Student: Which surface of the target does the binder cover? The target is a sensory transduction regulator from Corynebacterium, possibly just one domain of it.

Target sequence: MSTNPTPVTFDRVEAVMATREITLVRDEAREIAQANLNGYTVIFAILGSVLVVRADAATDIPSDDANATLYLAANQVNSTSFGARAVIVNKAENLIVRTERELPIAAGLNDEQLSHTLQSAVDAVLAAQDGLVAVVEQLDQLMEGND

Starting minibinder, 68 residues: SYSKLDEKLIDELMEKQGFDYQGRIQLKKLFKSNKINVKTAMKIIALLGGNFSEEEAEKIAEEFYKKN

Computed backbone of the complex, before any changes:
Amino acid sequence: MSTNPTPVTFDRVEAVMATREITLVRDEAREIAQANLNGYTVIFAILGSVLVVRADAATDIPSDDANATLYLAANQVNSTSFGARAVIVNKAENLIVRTERELPIAAGLNDEQLSHTLQSAVDAVLAAQDGLVAVVEQLDQLMEGND
Amino acid sequence: SYSKLDEKLIDELMEKQGFDYQGRIQLKKLFKSNKINVKTAMKIIALLGGNFSEEEAEKIAEEFYKKN
């Protein structure tokens, strides 16, 4: 295990995730690595000096649906979450719930730093997805009692 | 049609809860589209904010309606 910061690469990201028994699959055309974790697509992208960890959840809600509940839930997650940003992506046929964390990597990370950083980022984007689902369920319950 | 007085109450409650701009827009969309009534809006505001409970929201609303 190296104590000196070195450049963050896909090979190093894959190796760290493998120590957690998570096998990443490279998508060379998109320049990402990904896995399905807890039913979410988790994507790792290296964009120059930034590593992006992102979880996407597809919905059955058409993108032209004025679904204020989903946007309100995303806003609530952003107001209460410290580790990931939630956004509703409306560029596809259906709405996508996206949670993500951006990690500065310009100075490099040593192996211990990379391991902790990746674990924290994955946990945060997944927790934010679960948190958003919980808020939607609470809002739906209140709206069902609307009289 | 919805009441302008009820809308003012909802605005005041969201302000007191510290709702940001996006939260206020989305909740008002639900209210103005008649998907929720004022009572449901108050419950949602109490649920999503951290400064007061549903009981406190009801007390704020009672005082608001007495003054207006």

Tutor: It covers two largely helical stretches, target residues N67 to S79 and V135 to D147, where nonpolar side chains such as L72, L139, L142 and M143 mix with polar ones. All structures and outcomes here are computed, and none is measured. Each design is compared with the baseline, the best one so far.

Student: What happens with T40→D and L48→G, both in binder helix 3?

Tutor: The design ranks far lower, with no reliable bound arrangement. T40 hydrogen-bonds to target N146, while L48 rests against target L72, Q76 and L139. Aspartate adds a charge and glycine removes a side chain, but their effects cannot be separated here.

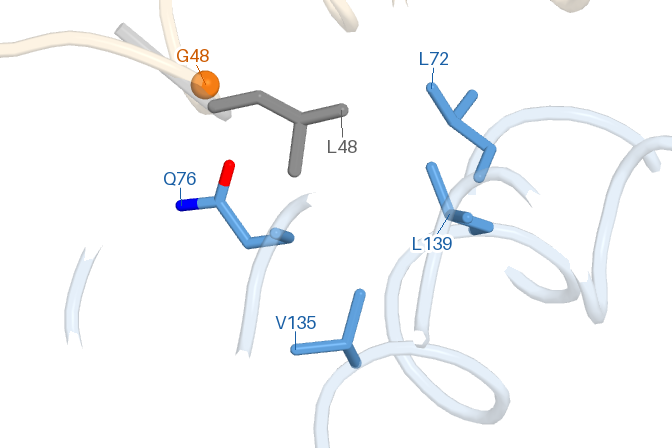
L48→G laid onto the baseline pose near target L72, Q76 and L139, with the old side chain gray, the new residue orange and the target blue. Only one of the repeated predictions is pictured each time, with dashes for its possible hydrogen bonds; the discussion ignores those that don't recur across predictions.

Student: And L48→S alone?

Tutor: Predicted affinity falls sharply. Serine still touches target Q76, and its backbone hydrogen bond moves from Q76 to S79, but it reaches neither L72 nor L139. A small polar group probably leaves those leucines poorly covered.

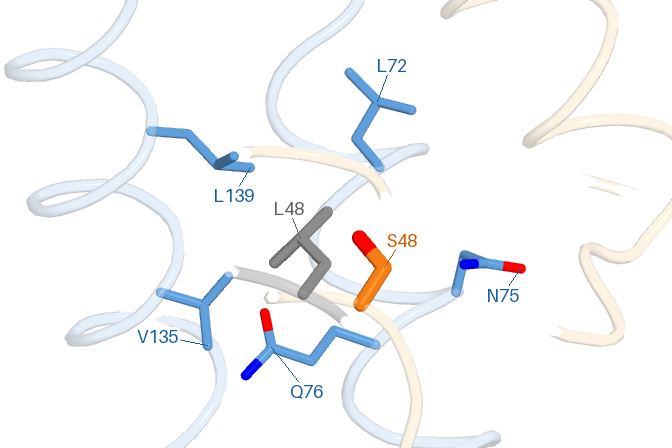
L48→S near target L72, Q76 and L139.

Student: What about its neighbor, L47→T?

Tutor: The ranking is about the same, so the baseline stays. Threonine keeps leucine's contacts with target Q138 and L142, although binder K43 loses touch with L142. This position seems to tolerate a smaller, more polar residue.

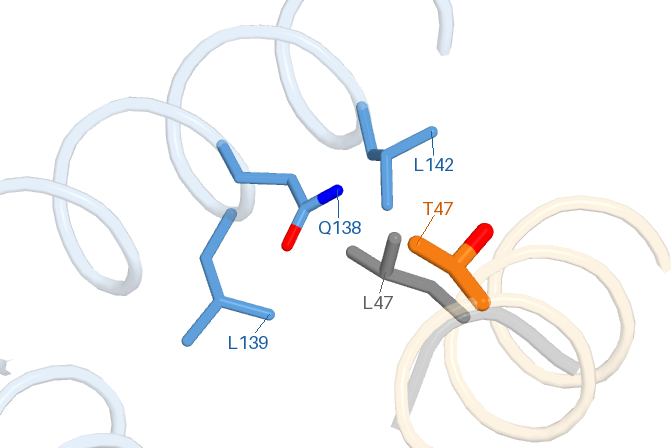
L47→T beside target Q138, L139 and L142.

Student: How does L48→H fare?

Tutor: It ranks far lower, and its placement on the target is uncertain. Histidine has bulk, but its flat, polar ring is probably a poor substitute for leucine against target L72 and L139.

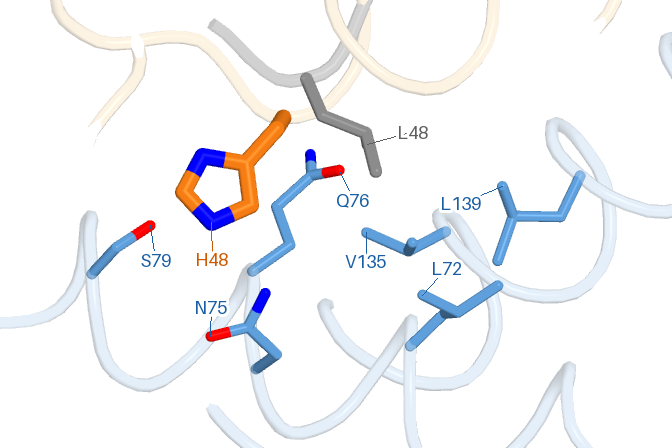
L48→H near target L72, Q76 and L139.

Student: What does Q26→A do in binder helix 2?

Tutor: Predicted affinity falls a long way. Glutamine lies against target Y71 and L72, whereas alanine touches A68 and L72 and misses the tyrosine. Binder N37 also loses its backbone hydrogen bond to target N146. A longer side chain seems needed to reach Y71.

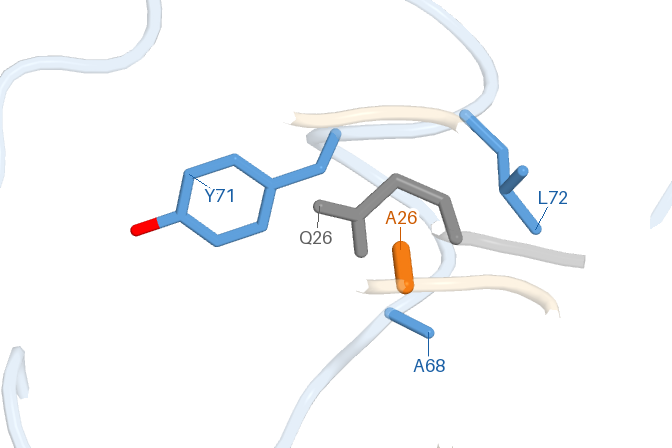
Q26→A near target A68, Y71 and L72.

Student: And I44→L, in helix 3?

Tutor: This ranks far lower, with no dependable binding geometry. I44 sits against target L139 and L142. Leucine is just as large and greasy but branches farther from the backbone, so shape may be what matters.

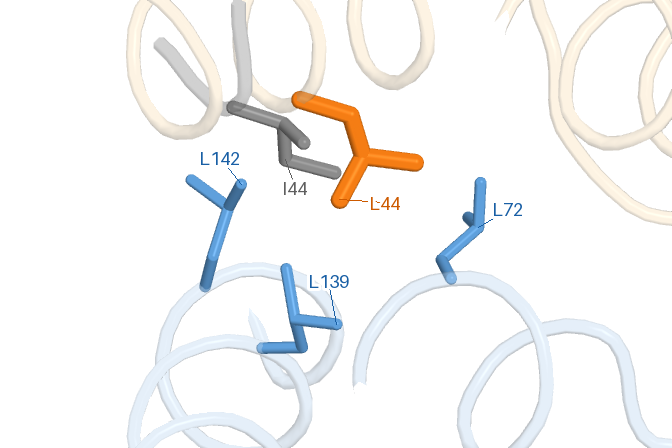
I44→L near target L72, L139 and L142.

Student: What comes of D20→S, in a binder loop?

Tutor: Predicted affinity falls. Both aspartate and serine hydrogen-bond to target N75, so the contacts leave the drop unexplained.

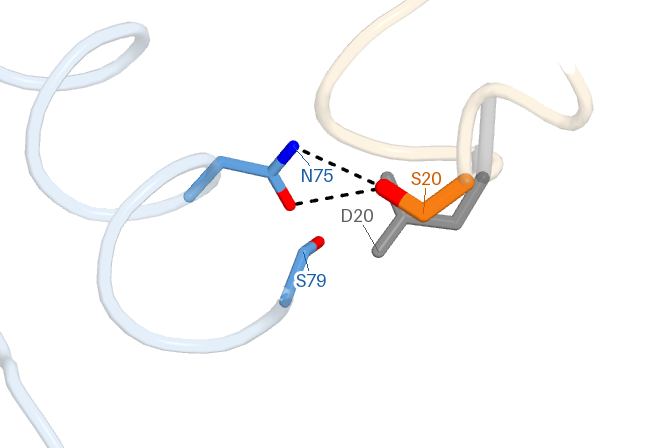
D20→S beside target N75 and S79.

Student: Suppose Q26→A is paired with N34→G in helix 2?

Tutor: The pair ranks far lower, and the binder cannot be placed with confidence. Binder N34 has no steady target contact in the baseline. The alanine is already costly alone, so this says little about the glycine.

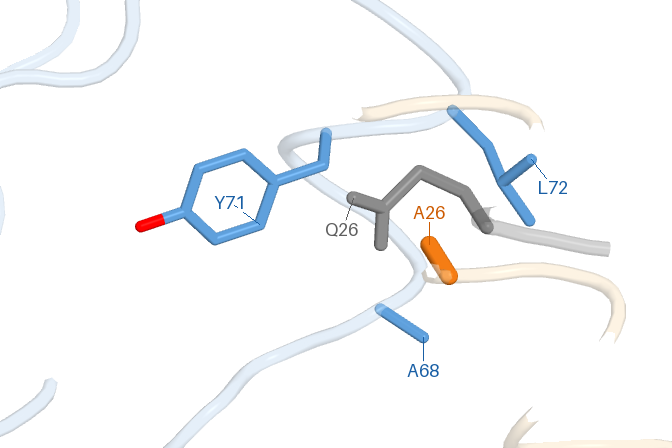
Q26→A from this pair, near target A68, Y71 and L72.

Student: What about the loop mutations D20→N and K35→F?

Tutor: There is a steep fall in predicted affinity, and no trustworthy complex emerges. D20 bonds to target N75, and the backbone of K35 to target N146. Losing aspartate's charge or putting a bulky ring in the loop could each be responsible.

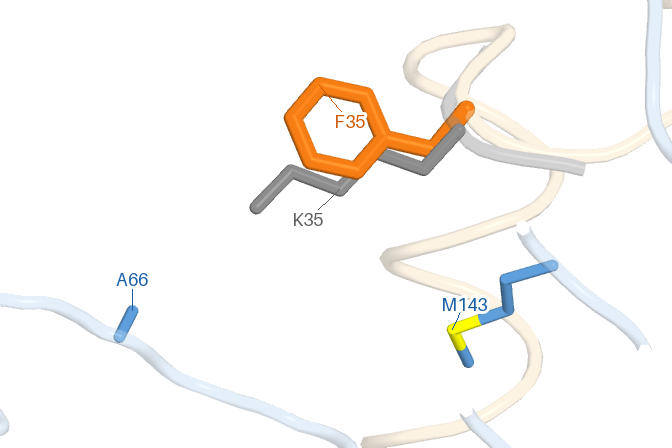
K35→F near target A66 and M143.

Student: And I44→D?

Tutor: It ranks far lower, without a convincing bound position. A carboxylate would be expensive to bury against target L139 and L142. Taken with the leucine result, this suggests the site needs both nonpolar character and a particular shape.

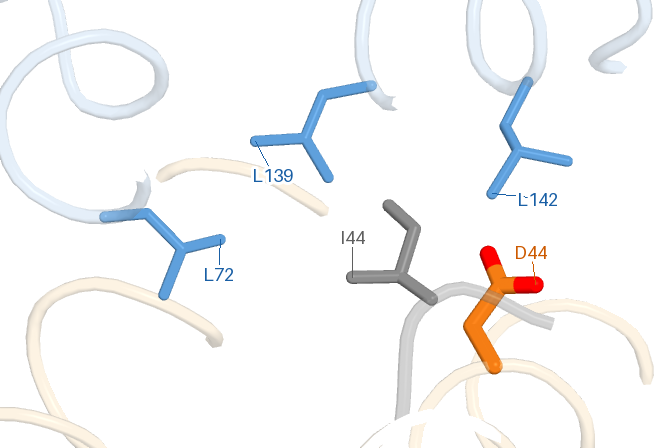
I44→D laid onto the baseline pose near target L72, L139 and L142.

Student: How do Q26→L and L27→F do in helix 2?

Tutor: Predicted affinity rises, and this becomes the baseline. L26 keeps target Y71 and L72 and adds N75, while position 27 only grazes L72, before and after. Binder L30 gains target T69 and M143, and binder N34 hydrogen-bonds to target N67. Leucine plausibly suits the tyrosine and leucine it faces, though neither mutation can be credited alone.

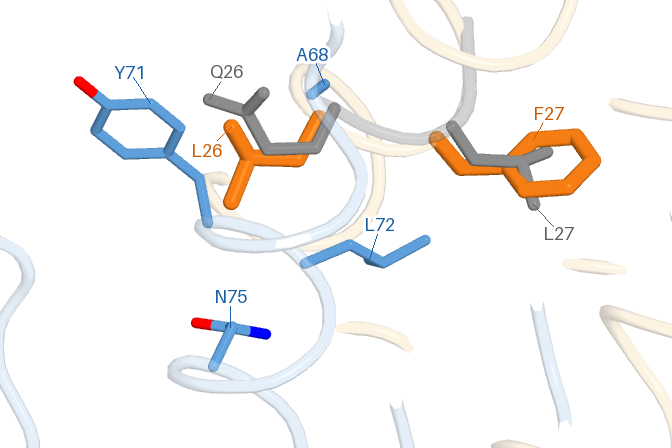
Q26→L and L27→F near target A68, Y71, L72 and N75.

Student: What about F27→E with L47→Q?

Tutor: That design ranks far lower, with no settled way of docking. In the baseline, F27 skims target L72, and L47 meets target Q138, L139 and L142. Since position 47 tolerates threonine, the new charge at 27 is a reasonable suspect, but it is not isolated.

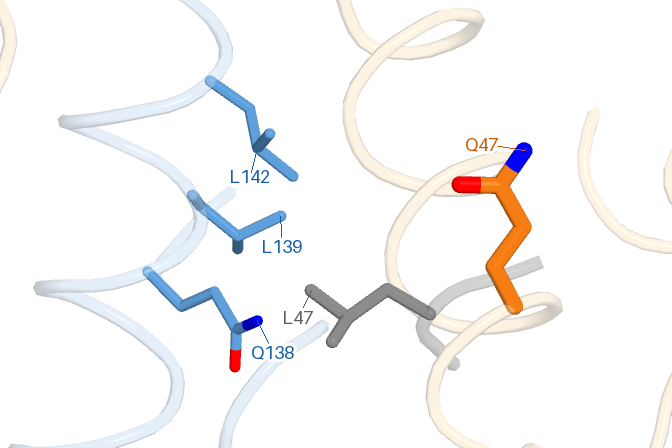
L47→Q near target Q138, L139 and L142.

Student: And Q22→R with L30→V, both in helix 2?

Tutor: Predicted affinity is essentially unchanged, and neither mutation is kept. Arginine rests on target N75, which glutamine hardly reaches. The shorter valine keeps target A68 but trades T69 and M143 for L72. Both changes may be neutral, or they may offset each other.

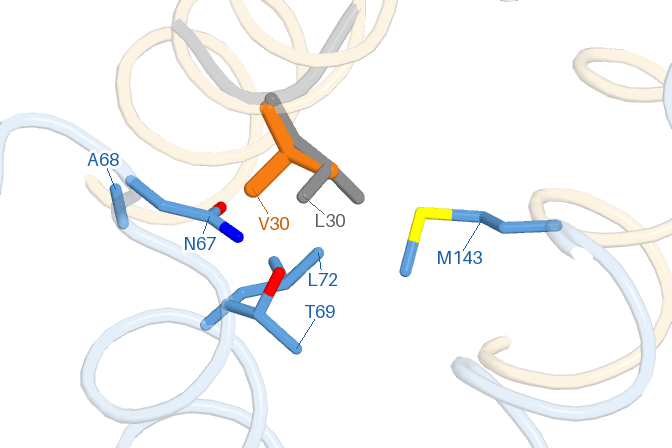
L30→V near target A68, T69, L72 and M143.

Student: What does I36→L do in the loop between helices 2 and 3?

Tutor: It ranks higher and joins L26 and F27 in the baseline. Isoleucine touches target M143, while leucine touches both M143 and N146. Its branching probably fits this end of the target helix better, even though binder N34 loses its hydrogen bond to target N67.

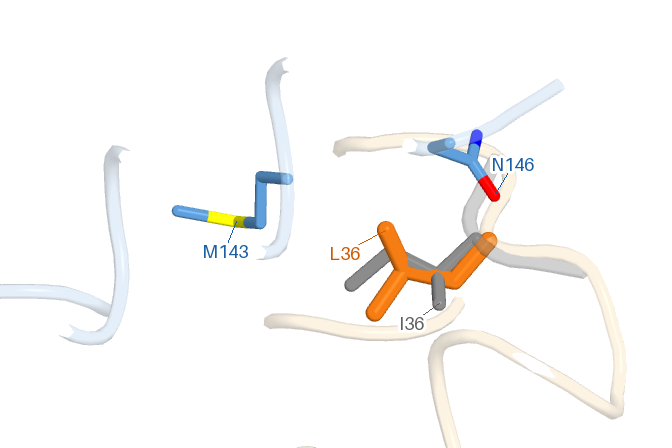
I36→L beside target M143 and N146.

Student: What happens with L47→H?

Tutor: The design ranks about level, so leucine stays. Histidine hydrogen-bonds to target Q138 and keeps L142 but gives up L139. Binder K43 also loses target L142, and binder I44 loses L139. The polar bond may compensate for the reduced packing.

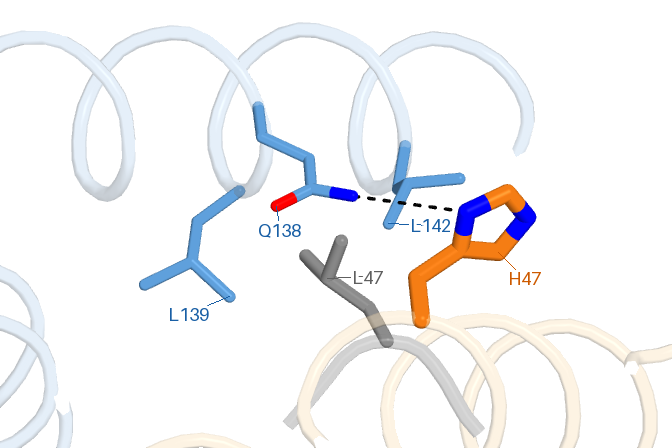
L47→H beside target Q138, L139 and L142.

Student: And L30→F with the loop mutation N37→S?

Tutor: Predicted affinity falls steeply. Phenylalanine keeps target A68, T69 and M143 and adds L72 and L139, while serine preserves the hydrogen bonds to target N146. Binder F27 gains L72, and binder L47 loses L139. The ring might crowd the interface, but these contacts do not explain so large a drop or show which mutation causes it.

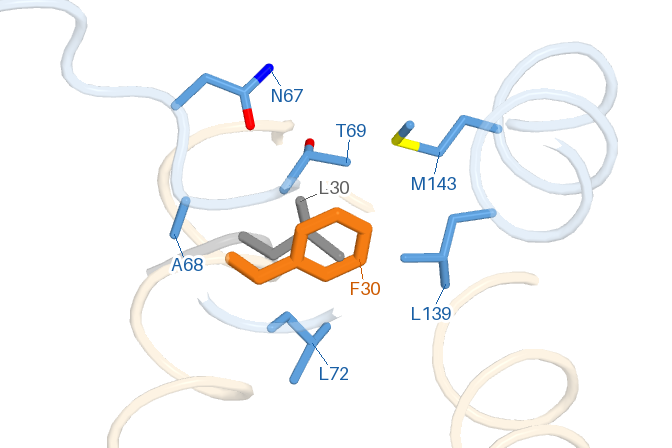
L30→F among target A68, T69, L72, L139 and M143.

Student: How about L26→I and F27→I?

Tutor: Together they rank lower. I26 meets the same target residues, Y71, L72 and N75, and I27 makes fuller contact with L72. However, binder L47 and L48 both lose target L139. The two isoleucines, branched close to the backbone, may shift how the helices sit.

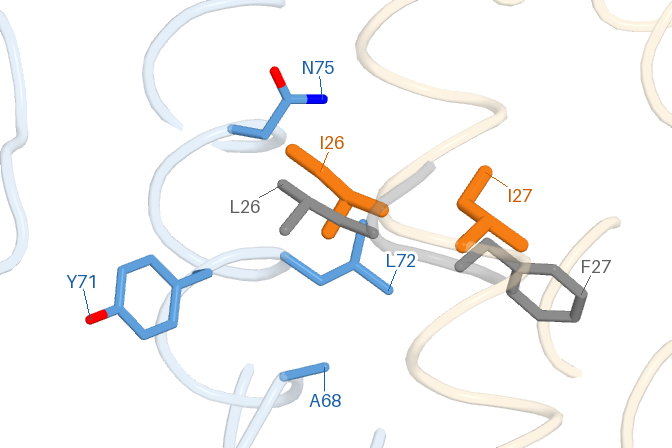
L26→I and F27→I near target Y71, L72 and N75.

Student: And L36→R with T40→L?

Tutor: This ranks far lower, and its bound arrangement is unreliable. Arginine puts a charge where L36 meets target M143 and N146, and leucine removes the hydroxyl that lets T40 bond to N146. Either could account for the loss.

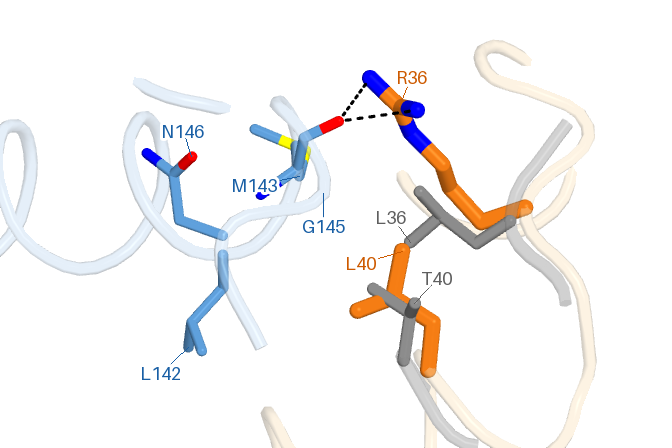
L36→R and T40→L near target L142, M143 and N146.

Student: Which design is best overall?

Tutor: The one carrying Q26→L, L27→F and I36→L. It ranks far higher than the start, and its interface is predicted with confidence.

Final sequence: SYSKLDEKLIDELMEKQGFDYQGRILFKKLFKSNKLNVKTAMKIIALLGGNFSEEEAEKIAEEFYKKN

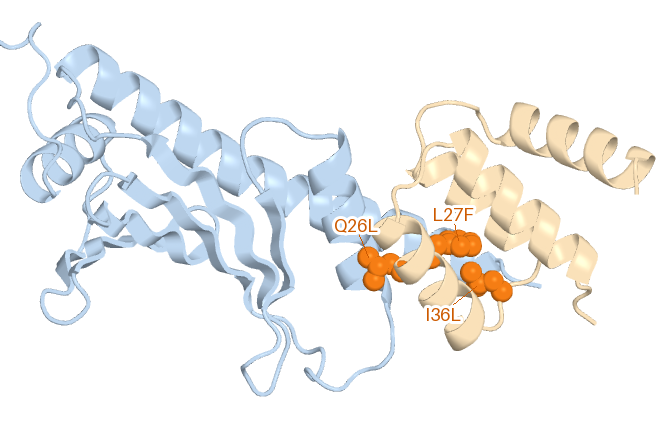
The final complex, with the target pale blue, the binder pale orange and the side chains that differ from the start as orange spheres.

Student: So what does this target want from a binder?

Tutor: The predictions favor closely fitted nonpolar side chains. On the binder, that means I44 against target L139 and L142, L48 against L72, Q76 and L139, and L36 against M143 and N146. They also favor L26, paired with F27, over target Y71 and L72, with L30 covering A68, T69 and M143.

Among polar contacts, the favored design holds target N146 with hydrogen bonds from T40, N37 and the backbone of K35, and aspartate is preferred to serine at binder position 20. Position 47 is more forgiving, accepting threonine or histidine.

The predictions argue against alanine at 26, small or polar residues at 48, and a charge at 44. Even the choice between leucine and isoleucine matters, with leucine favored at 36 and isoleucine at 44.